The target is a DinB family protein from Leptospira. Its binding site lies mainly on helices, where nonpolar side chains sit among acidic ones.

Target sequence: MRVKSSNLVESLSAVLLQLADVIAKVSTDQYSLALPVLCGSSIGKHVRHSLEFVEALLKGRETEIVSYDRRERNLLYEKSPIAASERLVELTSILCARTWSGPMRLSYTADPYSGEEGRTESFWERELLYVQEHTIHHDAMIRIALEHLGTKDVPKSFGFAFSTIQFERSTPILSDWDPVI

Starting design, a 71-residue minibinder: SQKAALAFFRWLRSGEMSEATFQAKLEESVSAVIREAQEEDPGVDVDEVDEAARRYFPFLFRFFMGGRLFQ

Here is the predicted structure of the unmutated complex.
Amino acid sequence: MRVKSSNLVESLSAVLLQLADVIAKVSTDQYSLALPVLCGSSIGKHVRHSLEFVEALLKGRETEIVSYDRRERNLLYEKSPIAASERLVELTSILCARTWSGPMRLSYTADPYSGEEGRTESFWERELLYVQEHTIHHDAMIRIALEHLGTKDVPKSFGFAFSTIQFERSTPILSDWDPVI
Amino acid sequence: SQKAALAFFRWLRSGEMSEATFQAKLEESVSAVIREAQEEDPGVDVDEVDEAARRYFPFLFRFFMGGRLFQ
């Protein structure tokens, strides 16, 4: 049975779970390796950034104010693919245990020198979509790195937006997509 | 409740995963989540935890199977 993506939490969780499975197969040395194809960044740094946005979303659930600019950094997730993979799974469990509907606010750094903060209005549904898109963006960079490294068995859907996956599956001549994990 | 989620995820990746073994693994995982929740908060609403777990674990299973199955 195909996973339905009509629930935004399930959609984000599917992206996070795919990332968790992909990086669990990456060696520690490759995970932390600075790569010219990533402009000197690493797979691990991209994963840490995706984790930080999910963490920021969850932290903001308590106060109904989210700040992606004030992220807690945990360098373990940049260095350990197993730790990062397990944290991604843990975050899906936490996400699925919450209700994500209605208005909320974003807090952002308005002036980097004074530390002045600004606020704007949003909705939980929109922020779930934003974090999903943010994660897919980093997945695309990770895919490029994995292909550069010659890694096999990366799912064809990894790093692509759901709308892109839908289009590719409807055009058999252009692709032979593997199952989404 | 994260321990049960991690154990289930490892099972999904382990090669022991199948439709034939899913129902037993589901019941084991739901029981584990409830036990973990009660240990952290003895006053927790067990029915609510049960309901949430029975949405979560089948979702994980369908996700791993979903690319092979079409709707």

The binder's first helix meets target residues D21, E86, V89, E90 and I94. Its third helix lies across target A14 and L17 and also reaches target T92, S93 and C96. Every structure and binding outcome here is computed, and none has been measured. Each mutant is made from the best design so far and compared with it.

## Mutant 1

Problem: What binding outcome do you expect from F9Q+R68M?

Solution: Binding is likely far weaker. Binder F9 rests against target V89, and binder R68 against target P179, but the mutant cannot be placed reliably. Losing a nonpolar ring is a plausible cause, though the two substitutions cannot be judged separately. Neither is kept.

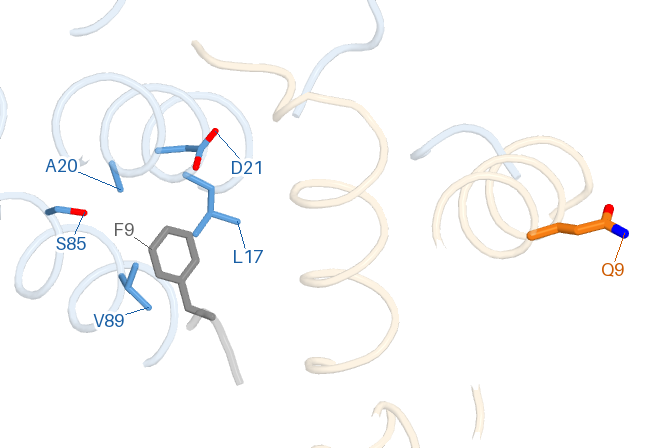
F9Q laid onto the earlier pose near target L17, D21 and V89, with the old side chain gray, the new one orange and target residues blue. Here and below, any dashes link polar atoms that lie close in one sampled model; the text follows the consensus of the predictions, so the two can differ.

## Mutant 2

Problem: Would you regret ordering Y56S?

Solution: Probably, since predicted binding gets much worse. Y56, on the binder's third helix, hydrogen bonds to target T92 and lies against target T92, S93 and C96. Serine keeps a hydroxyl but presumably cannot span that surface, and no dependable pose emerges. Y56 stays.

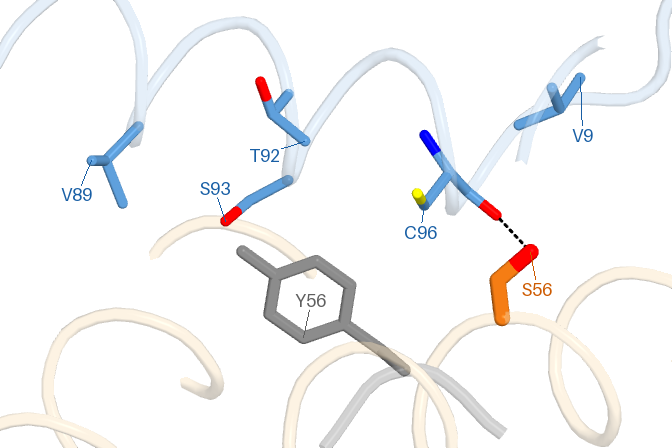
Y56S beside target T92, S93 and C96.

## Mutant 3

Problem: How does S1Y affect complex formation?

Solution: Complex formation is predicted to be disfavoured. The binder's first residue only grazes target S93, yet with tyrosine there the binding pose becomes uncertain. So slight a contact does not explain the loss. S1 stays.

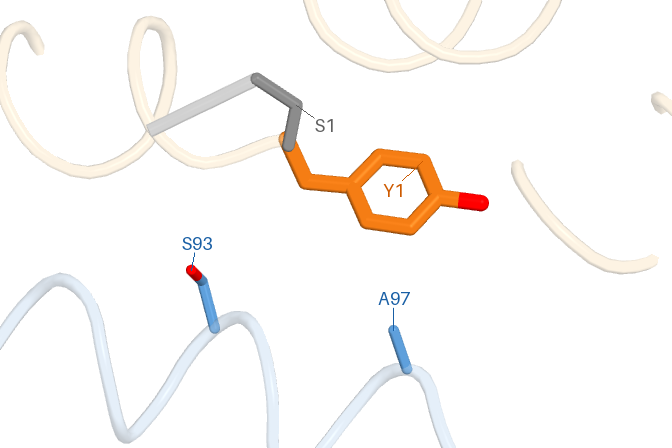
S1Y near target S93 and A97.

## Mutant 4

Problem: How should F70L compare with the best design so far?

Solution: Binding is likely comparable. The pose shifts, but neither phenylalanine nor leucine holds a lasting target contact from this position at the end of the third helix. The substitution is not carried forward.

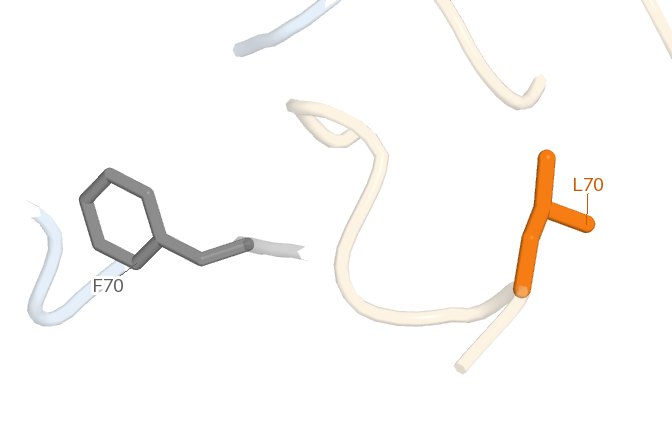
F70L with the old binder laid onto the new pose and no target residue close enough to draw.

## Mutant 5

Problem: Is L6E an order you would regret?

Solution: Probably, as modelled binding gets worse. L6, on the binder's first helix, sits against target E86, V89 and E90. Glutamate would bring a negative charge between two others, which may be why the mutant has no reliable pose. The starting design stands.

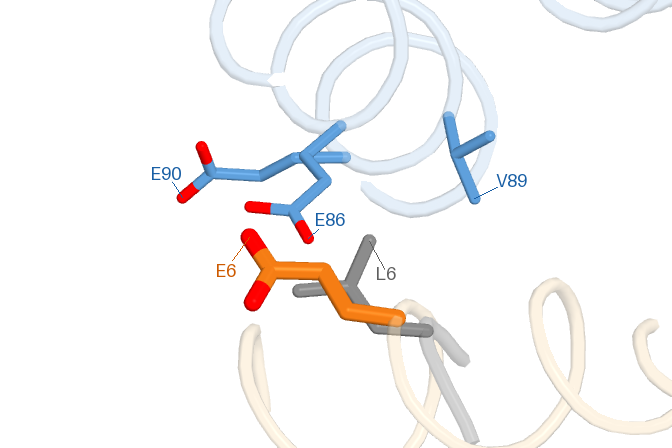
L6E among target E86, V89 and E90.

## Mutant 6

Problem: What does Q2G+L69F do to complex formation?

Solution: It is predicted to be about unchanged. Binder Q2 leans on target E90 and I94, whereas glycine only brushes target E90 and S93. In a shifted pose, binder F69 reaches target A14, where leucine had no regular partner. The loss and gain may offset each other, and neither substitution is kept.

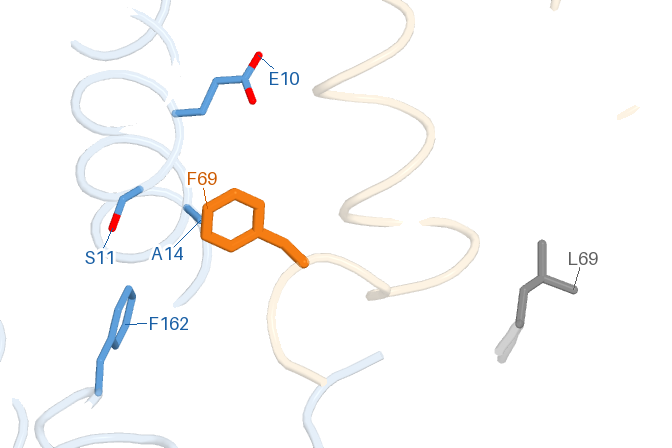
L69F near target E10, S11 and A14, with the old binder laid onto the new pose.

## Mutant 7

Problem: What is the expected binding outcome of L6V?

Solution: Binding is likely improved. Valine keeps leucine's contacts with target E86 and E90 but gives up target V89, and the pose shifts. A shorter side chain may let the first helix settle more comfortably, without the charge that glutamate brings. This becomes the best design so far.

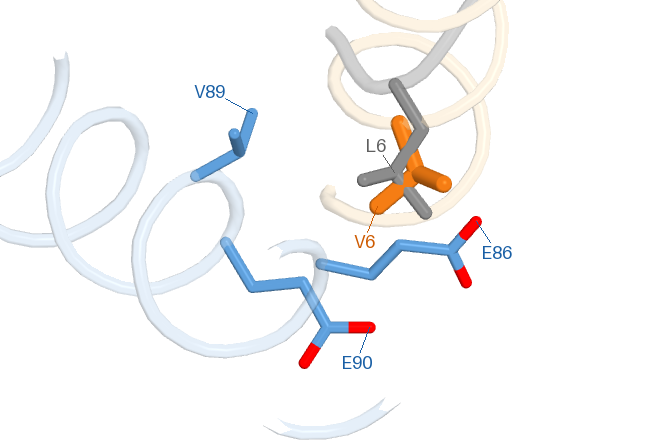
L6V beside target E86, V89 and E90.

## Mutant 8

Problem: Would ordering F64L+F70W be cause for regret?

Solution: Probably, because computed binding gets worse. Binder position 64 touches target D21 with either side chain. In the L6V design, binder F70 meets target A14, V180 and I181, while tryptophan meets target P155 instead as the pose moves. Either substitution could be responsible, and both are dropped.

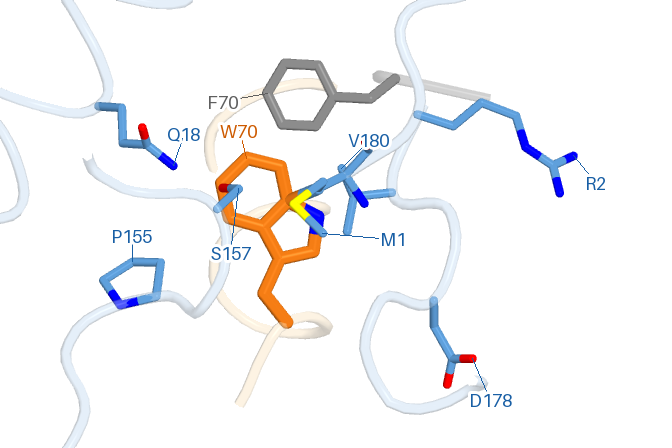
F70W near target P155, D178 and V180, with the old binder laid onto the new pose.

## Mutant 9

Problem: What effect do you predict for F70Y on the complex?

Solution: Complex formation is predicted to be about the same. Tyrosine loses the phenylalanine's contacts with target A14, V180 and I181, which suggests that they contribute little in this design. F70 stays.

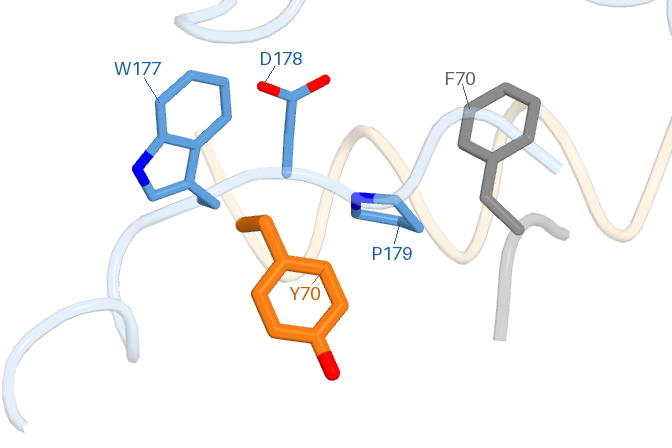
F70Y near target W177, D178 and P179, with the old binder laid onto the new pose.

## Mutant 10

Problem: How is L60M expected to fare?

Solution: Binding is likely improved. Both side chains reach from the third helix to target L17, so no new partner explains the gain. Unbranched, flexible methionine may simply fit this nonpolar surface better. L60M joins L6V in the best design so far.

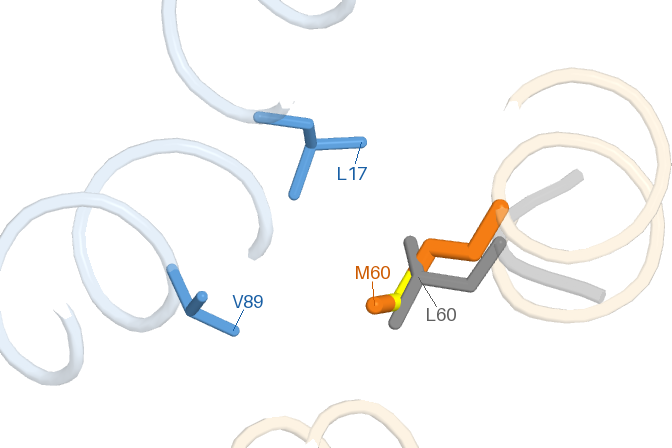
L60M beside target L17 and V89.

## Mutant 11

Problem: Would you regret ordering R62E+F70I?

Solution: Not really, as predicted binding hardly changes. The pose shifts and binder E62 forms a salt bridge with target K4, where arginine had no stable contact. Binder position 70 has no lasting partner before or after. The new bridge brings no evident net benefit, perhaps because water competes for the charges, and the pair is set aside.

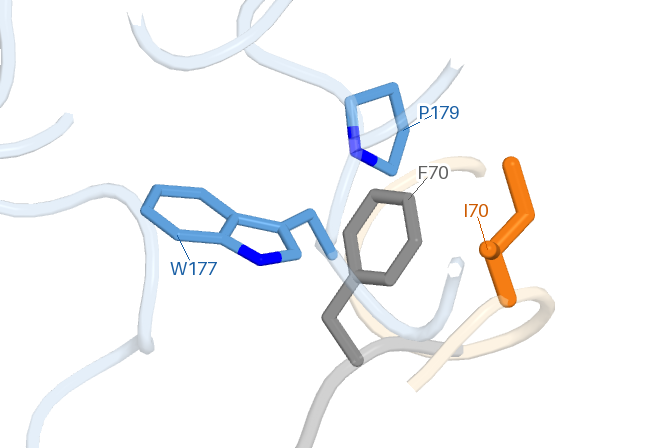
F70I near target W177 and P179, with the old binder laid onto the new pose.

## Mutant 12

Problem: How does complex formation respond to R10V?

Solution: It is predicted to be essentially unaffected. Binder R10, on the first helix, forms a salt bridge with target E86, while valine makes no persistent contact and the pose shifts. The bridge appears dispensable, but with nothing gained, R10 stays.

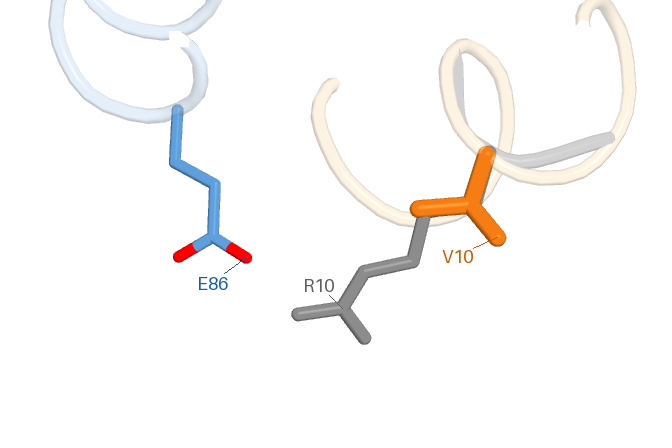
R10V beside target E86.

## Mutant 13

Problem: What binding outcome do you expect from V33A+F63H?

Solution: Binding is likely improved. Position 33, on the binder's second helix, has no regular target contact either way. Binder H63 keeps the phenylalanine's contacts with target L17 and Q18, adds target A14, and hydrogen bonds to the backbone of target V180. As the pose shifts, binder Q2 gains a hydrogen bond to target R87, and binder F70 meets target D176 and W177.

A ring that can both pack and hydrogen bond plausibly suits this partly polar spot, though V33A may also contribute. Both enter the best design so far.

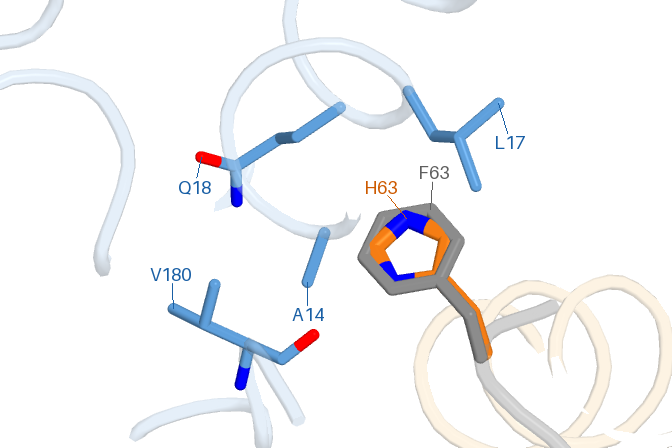
F63H among target A14, L17, Q18 and V180.

## Mutant 14

Problem: Is F9W an order you would regret?

Solution: Not really, since modelled binding is about the same. Binder F9 now covers target A20, D21 and V89. Tryptophan lies against target A20, A24, S85 and V89 and hydrogen bonds to target D21. Binder V6 gains target V89, but binder F64 loses target D21. The larger ring seems to be an even trade, so F9 stays.

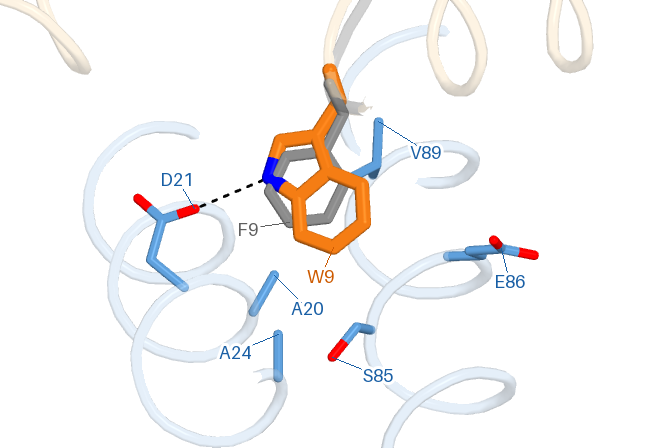
F9W among target A20, D21, A24, S85 and V89.

## Mutant 15

Problem: What does M60L+H63F do to complex formation?

Solution: It is predicted to be disfavoured. Binder L60 still touches target L17, and binder F63 still touches target A14, L17 and Q18, but the hydrogen bond to target V180 disappears. The pose moves, and binder F70 leaves target D176, W177 and D178. This agrees with the earlier gains without separating the two reversions. M60 and H63 stay.

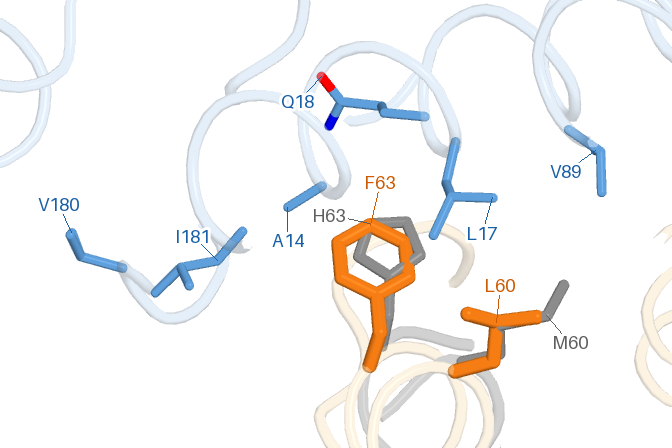
M60L+H63F near target A14, L17, Q18 and V180.

## Mutant 16

Problem: How should R10V fare now that the binder carries A33 and H63?

Solution: Binding is likely comparable again. The salt bridge to target E86 goes, along with the contacts of binder H63 with target Q18 and binder F70 with target D176. None appears essential, and R10V is not adopted.

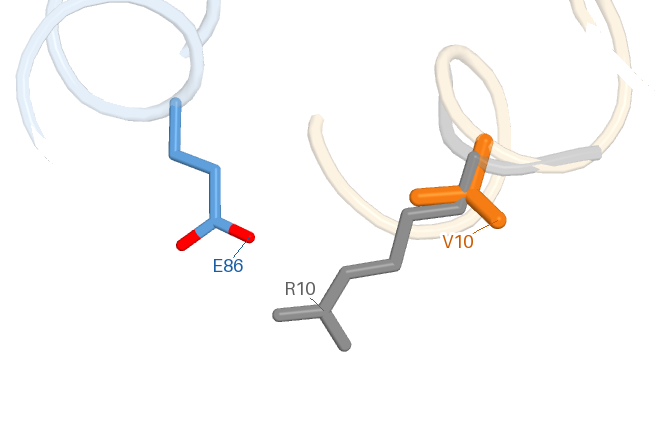
R10V next to target E86.

## Mutant 17

Problem: Would you regret ordering Y56F?

Solution: Probably, as predicted binding gets worse. The ring still lies against target T92, S93 and C96, but without its hydroxyl it cannot hydrogen bond to T92. Binder F9 also loses target D21, and binder F70 loses target D176. Taken with the larger loss from Y56S, this suggests that both ring and hydroxyl matter. Y56 stays.

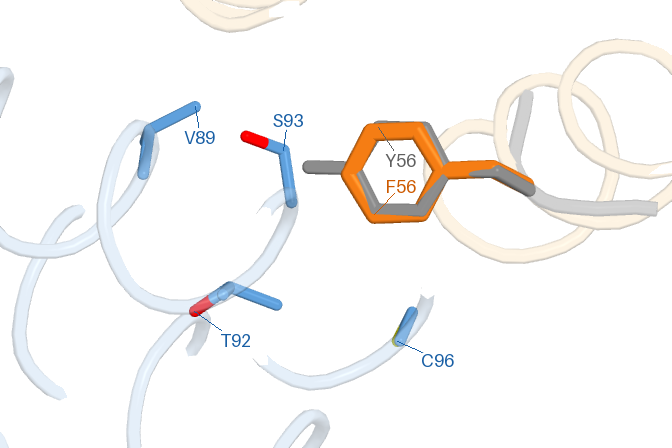
Y56F beside target T92, S93 and C96.

## Mutant 18

Problem: How does F9N affect complex formation?

Solution: Complex formation is predicted to be strongly disfavoured. Asparagine keeps the contact with target V89 but loses target A20 and D21, and binder F64 also loses target D21. A small polar side chain apparently cannot bridge the two target helices as phenylalanine and tryptophan do. F9 stays.

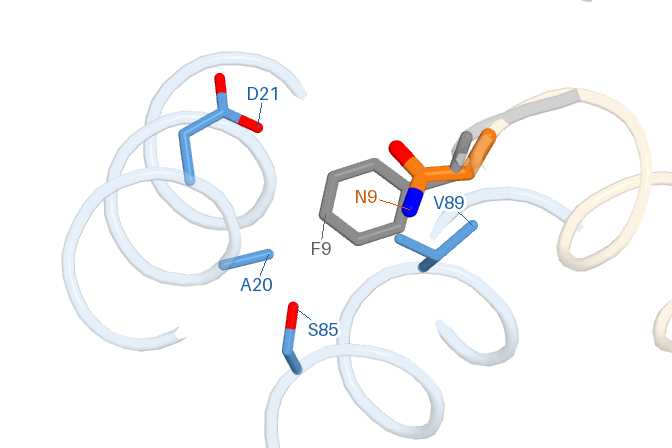
F9N among target A20, D21, S85 and V89.

## What this target wants

The best design overall is mutant 13, which carries L6V+V33A+L60M+F63H. It is predicted to bind far better than the start, with a confidently modelled interface.

Final sequence: SQKAAVAFFRWLRSGEMSEATFQAKLEESVSAAIREAQEEDPGVDVDEVDEAARRYFPFMFRHFMGGRLFQ

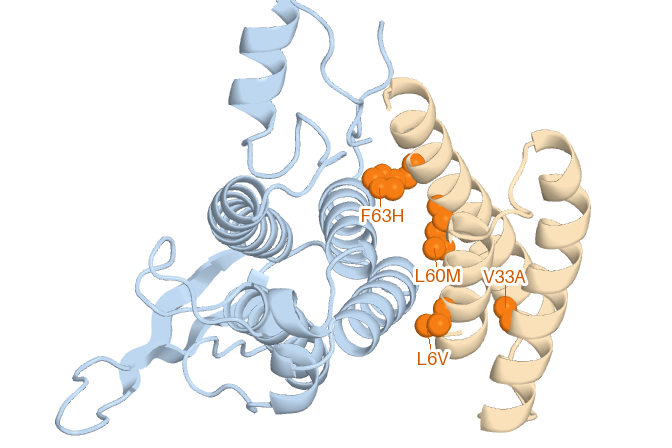
The whole final complex, with the target pale blue, the binder pale orange and the side chains that differ from the start as orange spheres.

The predictions favour two aromatic anchors on the binder. Position 9 needs a large ring, phenylalanine or tryptophan, to span target A20 and V89. Position 56 does best with tyrosine, which combines packing with a hydrogen bond to target T92.

Around these anchors, they favour compact, uncharged valine at binder position 6, beside target E86 and E90, and methionine at position 60, against target L17. Histidine at binder position 63 reaches the backbone of target V180, although its gain is seen only together with V33A. Binder F59 covers target E10, S13, A14 and L17, and binder R13 forms a salt bridge with target D21, but neither is varied here.

Binder position 10 can do without its salt bridge. Position 70 tolerates several side chains in earlier designs, though it is not varied once it rests on the target loop from D176 to P179. The predictions argue against small polar residues at either anchor, removal of the hydroxyl from binder Y56, a negative charge at binder position 6, and tyrosine at the binder's first position.